The target was a recombinase family protein from Streptomyces, possibly only one domain of it; recombinases cut and rejoin DNA. The binder was an 83-residue minibinder, built mainly from two helices joined by a loop.

Target sequence: MTEQVHGYMRAYPGTPDDEIEADQERMRAWAVGRGWELVEVHEETAEGSLAALDELVEALGRTGARSVLVPSFQHLGTNLVLQAHLVDHLLWTRGAEVHSVGAPR

Starting design: SEEEKEKLRQEIRAKRKNLKRSLDEFKDGIEILEEILTDPDLTPEQKERIKEWIEELKEDMEEVVKMVKRWLKELKEELEELQ

Modelled complex:
Amino acid sequence: MTEQVHGYMRAYPGTPDDEIEADQERMRAWAVGRGWELVEVHEETAEGSLAALDELVEALGRTGARSVLVPSFQHLGTNLVLQAHLVDHLLWTRGAEVHSVGAPR
Amino acid sequence: SEEEKEKLRQEIRAKRKNLKRSLDEFKDGIEILEEILTDPDLTPEQKERIKEWIEELKEDMEEVVKMVKRWLKELKEELEELQ
């Protein structure tokens, strides 16, 4: 059975369309390269919103997916301490590891 | 099940511990910056920049507390539903 993964990214107003498309393609290519199925990409479209994060957590529970792809860890926010707590939360609550598919920091 | 309950208790315990560690780190950073503000040689511009850094740390700390407390509440409710 093919491993299922979810994507998560920020696509706020003002982000160039080609940047959004490049991030989406990078996550898709990363998944294809591992033989994984990228089943859904959850996009935050409003600054300060947690709606797509809440959808991601719910979807991980539904699919049982154990991996989340992000274009970079900055898509989890600029507050580095909160970012670390979020990564830990996904692991504890859903058994899901977060993978940054962009260039190594 | 008892296995599910123990897993939730462990998660709650870990989140509380990690939250406390993060709060201690925020508070230490703020205290250092507040001590630097007492330097009589600082220019008004330097004082304002340091005050801005303190406010940013406080805002970041508040975001962490809000989010982790939200998760802790949800986990405690889930644990109560199993009992």

In the modelled complex, both binder helices lay against a largely helical face of the target. On helix 1, Q10, E11 and A14 of the binder packed against the target's W92, with E11 also hydrogen-bonding to T93. Further along, K15 packed on and hydrogen-bonded to H89, S22 hydrogen-bonded to H85, and F26 packed on V81. On helix 2, the backbone of D60 hydrogen-bonded to N79, a loop residue of the target, and E63 bonded to N79 while packing on L82. V64 sat on V81, L82 and H85, M67 on L50 and L82, and V68 on H85. R70 formed a salt bridge with the target's D54, and W71 covered H85, L86 and H89. Every structure and every change in binding described here was computed; none was measured. Each variant was compared with the baseline, meaning the best design up to that point.

The first variant carried W to D at position 71, on helix 2 of the binder. The predicted verdict was a large loss, and the baseline stayed as it was. W71 had packed its broad aromatic ring over H85, L86 and H89 of the target. The model gave no reliable placement for the variant, so the contacts of D71 are unknown. The likely reason is that a small, charged side chain cannot replace that apolar surface.

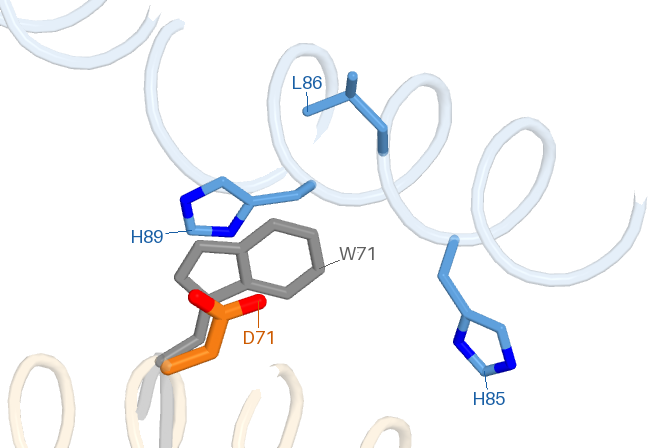
W to D at position 71, laid onto the earlier pose, with the old side chain in gray, the new one in orange and the target's H85, L86 and H89 in blue. Only one of the repeated predictions is pictured each time, with dashes for its possible hydrogen bonds; the text follows the consensus of the predictions, so the two can differ.

The next variant combined K to L at position 15 with E to D at position 63. In it, recognition of the target was predicted to be much poorer, and neither replacement was kept. K15, on helix 1, had both packed on and hydrogen-bonded to the target's H89, while E63, on helix 2, had bonded to N79 and packed on L82. No trustworthy pose was returned. Leucine cannot form the side-chain hydrogen bond that lysine made, which may have contributed, but the two changes were not separated.

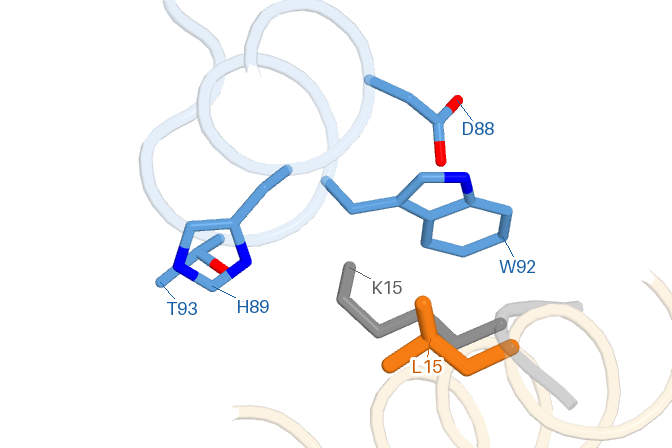
K to L at position 15, laid onto the earlier pose, near the target's D88, H89, W92 and T93.

K to E at position 7 and D to R at position 60 were then tried together. The pair was predicted to push binding sharply downward, so the baseline was unchanged. K7, near the start of helix 1, had made only slight contact with W92. D60, on helix 2, had packed on the target's N79 and hydrogen-bonded to it through its backbone. Both replacements reversed a charge, and R60 was also much larger than D60. Either could have been disruptive, but with the modelled interface unreliable, the loss cannot be assigned.

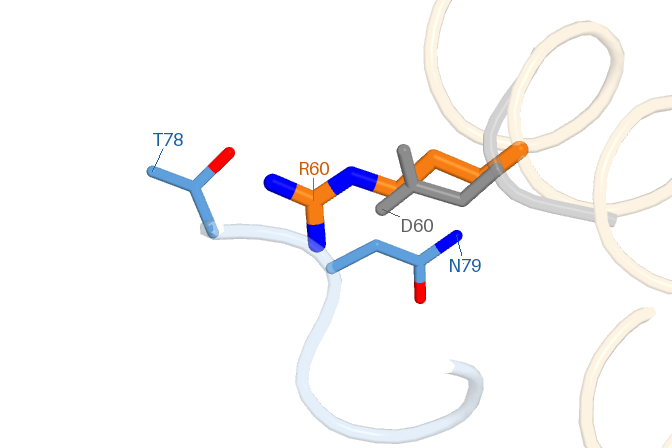
D to R at position 60, laid onto the earlier pose, beside the target's T78 and N79.

Another paired variant placed D for Q at position 10 and N for V at position 68. Its predicted verdict was a large loss, and the baseline was retained. Q10 had packed on W92 from helix 1, and V68 had packed on H85 from helix 2. Both replacements made the binder surface more polar or charged where it had rested against aromatic target residues, a plausible cause. The binding pose was too uncertain to show what the new side chains did, or which mattered more.

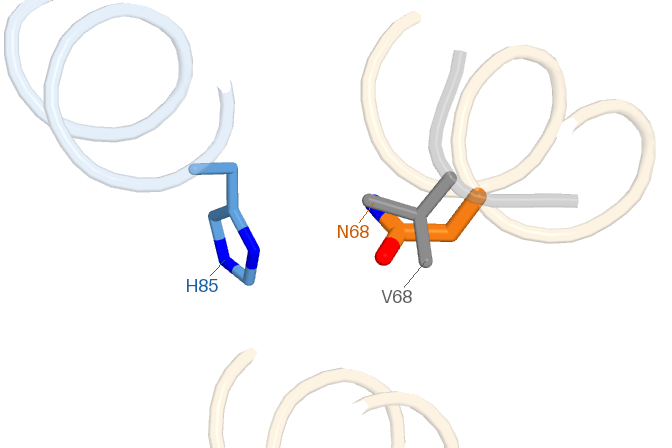
V to N at position 68, laid onto the earlier pose, facing the target's H85.

Two helix 1 positions changed in the variant with E to A at position 11 and F to L at position 26. Recognition of the target was predicted to be poorer, and the baseline again stood. E11 had packed on W92 and hydrogen-bonded to T93; A11 lost the bond and kept only a marginal contact with W92. L26 still packed on V81, as F26 had. S22 gained packing on H85, whereas Q10 lost its packing on W92. The short alanine side chain probably left W92 less well covered, although the effect of L26 was not isolated.

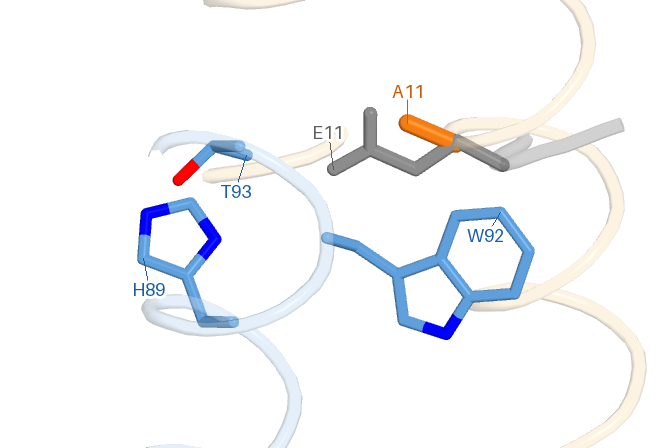
E to A at position 11, near the target's H89, W92 and T93.

N to L at position 18, a single replacement on helix 1, was predicted to push binding strongly downward, and N18 was kept. This residue had made only light contact with H85 and D88 of the target. Leucine was bulkier in some directions and could not hydrogen-bond through its side chain, which may suit a site beside a histidine and an aspartate poorly. The slight original contacts do not fully explain so large a loss, and the variant's pose was not dependable.

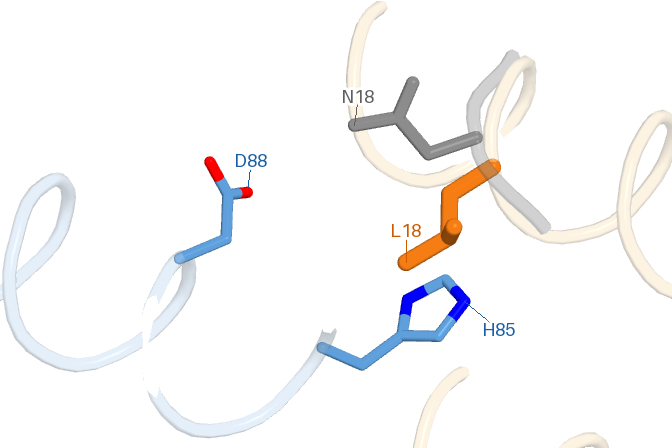
N to L at position 18, laid onto the earlier pose, near the target's H85 and D88.

Position 11 was revisited with E to I. The predicted verdict was a gain, and this variant became the baseline. E11 had packed on W92 and hydrogen-bonded to T93; I11 gave up the bond but still packed on W92. Elsewhere, Q10 no longer packed on W92, nor V64 on H85. The gain therefore came despite fewer listed interactions. A plausible reason is that a branched apolar side chain suits the aromatic surface of W92 better than a charged one.

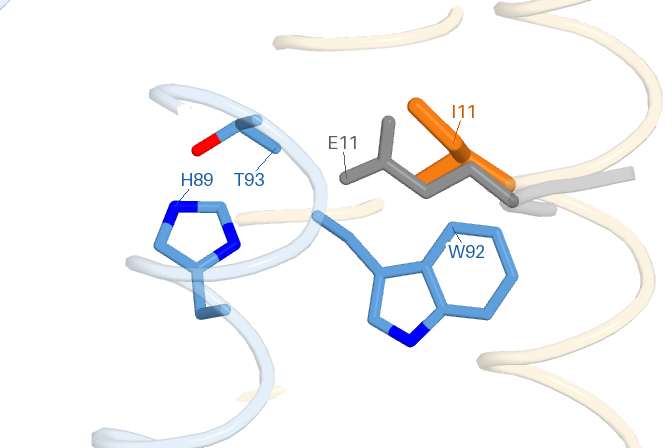
E to I at position 11, near the target's H89, W92 and T93.

On that new baseline, A to K at position 14 was combined with N to S at position 18, both on helix 1. Recognition was predicted to be better, and both replacements were carried forward. A14 had no lasting contact with the target in this baseline, whereas K14 packed on W92. At position 18, the light touch on H85 and D88 shrank to a light touch on H85 alone. The longer reach of K14 offers a reasonable explanation, but the contribution of S18 remains unknown.

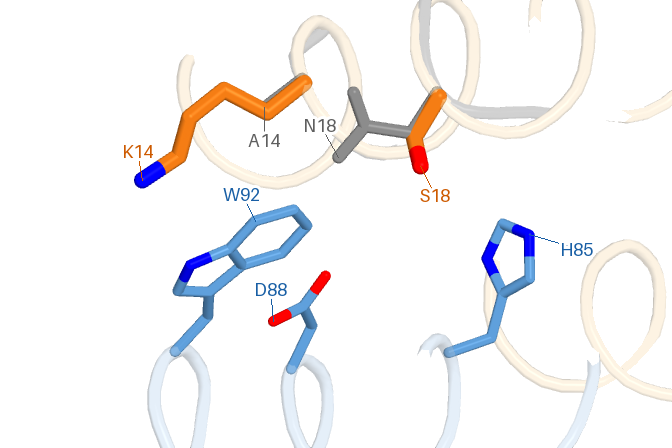
N to S at position 18 and A to K at position 14, near the target's H85, D88 and W92.

S to G at position 22, in the middle of helix 1, was predicted to push binding far downward, and S22 was retained. The serine had hydrogen-bonded to the target's H85. Glycine has no side chain with which to make that bond, which probably accounts for at least part of the loss. The variant's own interface could not be modelled with confidence.

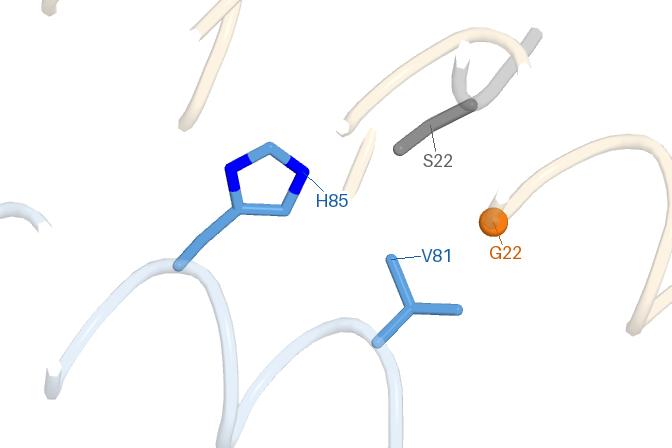
S to G at position 22, near the target's V81 and H85.

The following variant joined S to K at position 18 with D to F at position 60. The predicted verdict was neutral, and the baseline did not change. S18 had only grazed H85, but K18 packed on A84, H85 and D88 and formed a salt bridge with D88. F60 preserved both the backbone hydrogen bond to N79 and the packing there. E63, however, stopped packing on L82. That loss may have offset the new contacts, though the pair does not show how each replacement behaved alone.

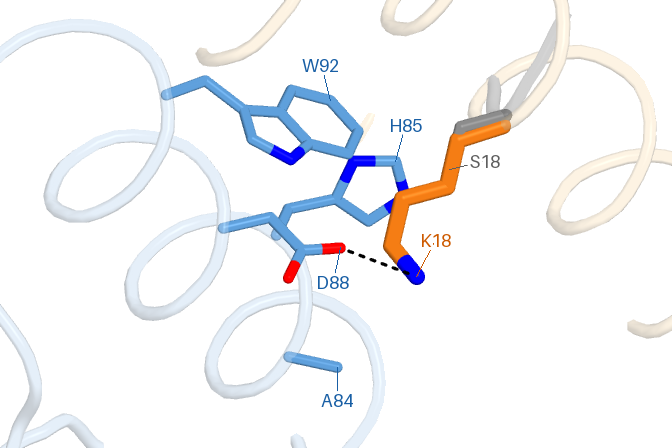
S to K at position 18, near the target's A84, H85, D88 and W92.

K to R at position 7 was next tested alone. Recognition of the target was predicted to remain intact, with no clear gain, so the baseline kept K7. The lysine had done little more than graze W92, whereas R7 used its side chain to hydrogen-bond to the backbone of T93. This lay at the edge of the interface, where one extra polar contact may add little.

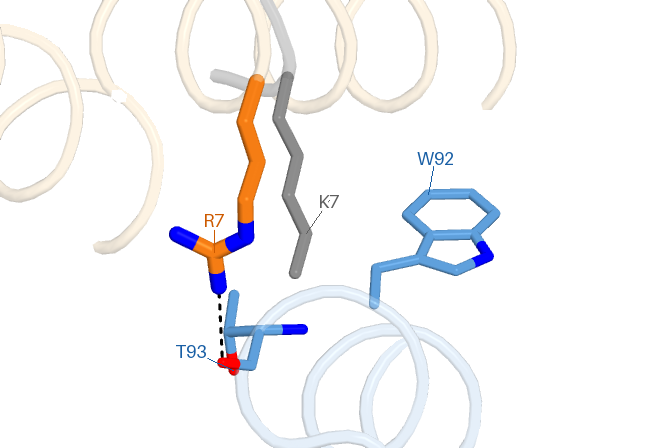
K to R at position 7, near the target's W92 and T93.

V to Q at position 64, on helix 2, was predicted to push binding strongly downward, and V64 was kept. In the current baseline, this valine packed on V81 and L82 of the target. Glutamine is longer and polar, so it was probably a poor match for those apolar neighbours. No credible pose was available to show where Q64 would have settled.

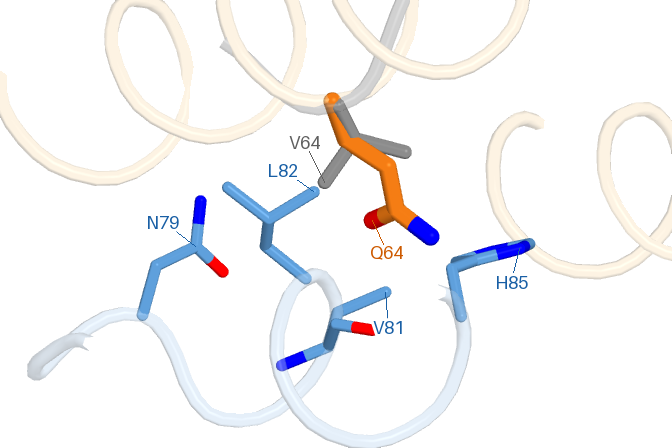
V to Q at position 64, laid onto the earlier pose, near the target's N79, V81, L82 and H85.

K to R at position 7 then returned alongside M to I at position 67. The predicted verdict was a gain, and this variant became the baseline. R7 again hydrogen-bonded to the backbone of T93, although it also lay close to the like-charged R94. On helix 2, I67 packed on L50 and L82, just as M67 had. Since R7 alone had been neutral, the gain probably depended on I67, either by itself or in combination with R7. The unchanged list of contacts does not reveal why isoleucine was favored.

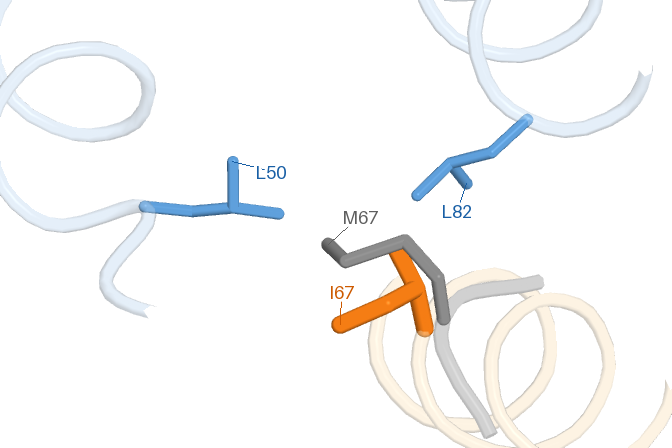
M to I at position 67, near the target's L50 and L82.

Q to L at position 10 and K to Y at position 15 were combined on helix 1. Recognition was predicted to be intact but no better, and neither was adopted. Neither Q10 nor L10 had a lasting target contact. K15 had hydrogen-bonded to H89 and packed on H89 and W92; Y15 kept the bond and the packing on W92. S18 gained packing on W92, while I11 lost its contact with T93. Tyrosine's ability to combine a polar group with an aromatic ring may explain why the site tolerated it.

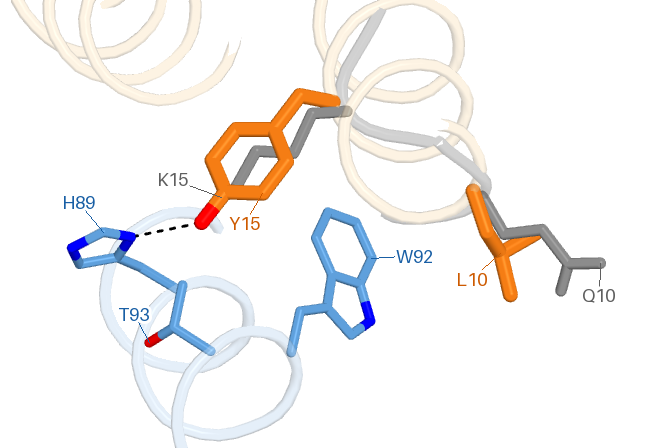
K to Y at position 15 and Q to L at position 10, near the target's H89, W92 and T93.

E to K at position 34 and D to R at position 39 reversed two charges, one near the end of helix 1 and the other in the loop. Together they were predicted to push binding nowhere, and the baseline was unchanged. None of the old or new side chains had a steady target contact, which fits the neutral result. R7 lost its hydrogen bond to the backbone of T93, again without a clear predicted cost.

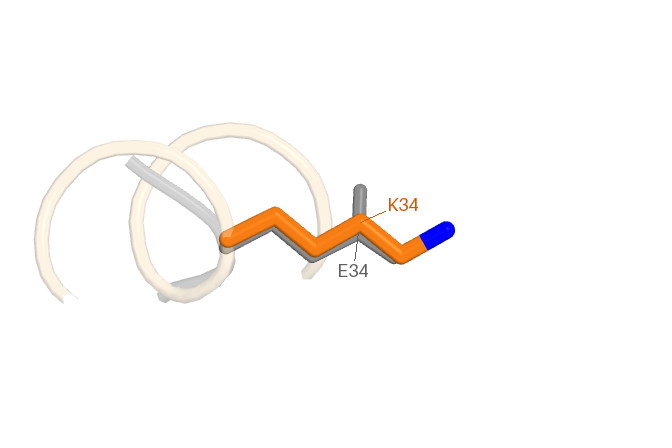
E to K at position 34, with no target residue close enough to be drawn.

W to E at position 53 and A for E at position 81 were both made on helix 2, away from the target. The predicted verdict was neutral, and neither was carried forward. No steady contact was present before or after. Unlike W71, W53 did not face the target, so its removal would not be expected to expose any part of the interface.

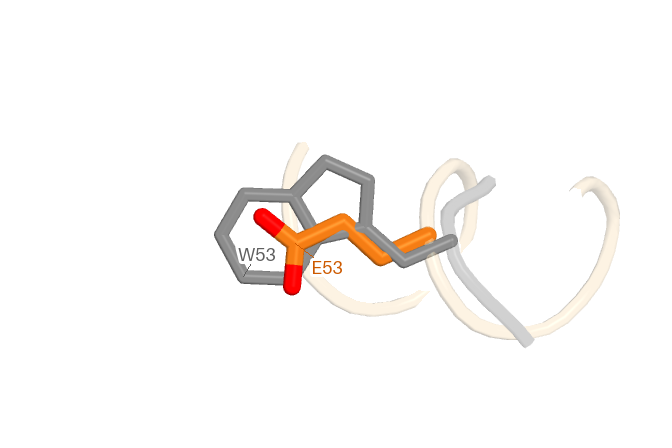
W to E at position 53, with no target residue close enough to be drawn.

The last variant paired S to G at position 18 with I to L at position 67. Recognition was predicted to be poorer, and the baseline was kept. G18 retained only a slight contact with H85, where S18 had also grazed D88 and W92. L67 held its packing on L50 and L82 and added L86. R7 shifted its bond to the backbone of W92 and moved away from R94, W71 gained a hydrogen bond to H89, and I11 lost T93. The added contacts do not explain the loss, and the two replacements were not separated.

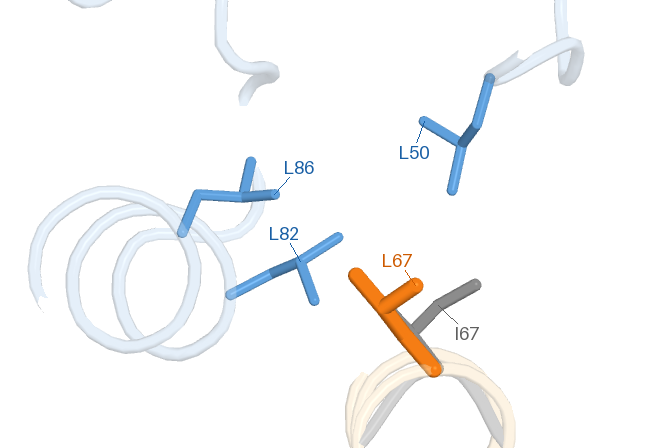
I to L at position 67, near the target's L50, L82 and L86.

The best design overall was therefore the variant that had introduced R7 and I67, which also carried I11, K14 and S18. It was predicted to bind far better than the starting design.

Final design: SEEEKERLRQIIRKKRKSLKRSLDEFKDGIEILEEILTDPDLTPEQKERIKEWIEELKEDMEEVVKIVKRWLKELKEELEELQ

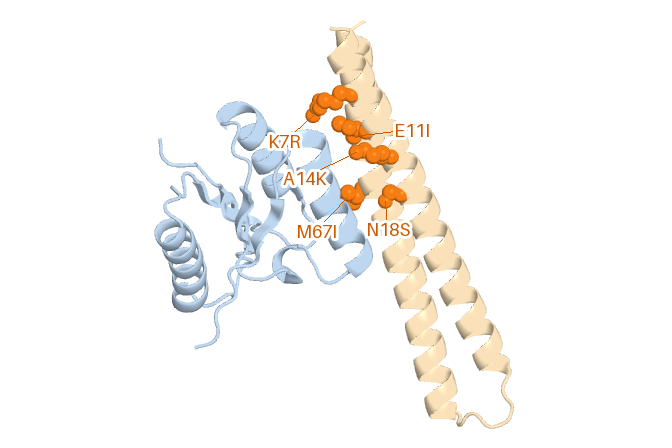
The whole final complex, with the target in pale blue, the binder in pale orange and the side chains that differ from the start as orange spheres.

Taken together, the predictions favored a binder that covers the target's W92 from helix 1 and its L50, V81 and L82 from helix 2. At position 11, an apolar side chain large enough to pack on W92 was preferred: isoleucine gained, whereas alanine, tested with another change, lost. Lysine at position 14 could add to that cover, although its benefit was seen only alongside S18. Position 15 appeared to need a side chain able to hydrogen-bond to H89, since lysine and tyrosine both did so, while the loss with leucine came in a pair. S22 was best kept for its bond to H85.

On helix 2, V64 and W71 called for apolar and aromatic surface respectively, and polar or charged substitutes there were best avoided. Isoleucine was the favored residue at position 67, with some doubt because it was never tested alone. V68 was safest left apolar, and position 60 tolerated phenylalanine but perhaps not arginine, again on paired evidence. Position 18 was sensitive despite its light contacts: leucine was strongly disfavored, while serine was acceptable. R70 and its salt bridge with D54 were never tested. Changes far from the target, at positions 34, 39, 53 and 81, offered no predicted gain.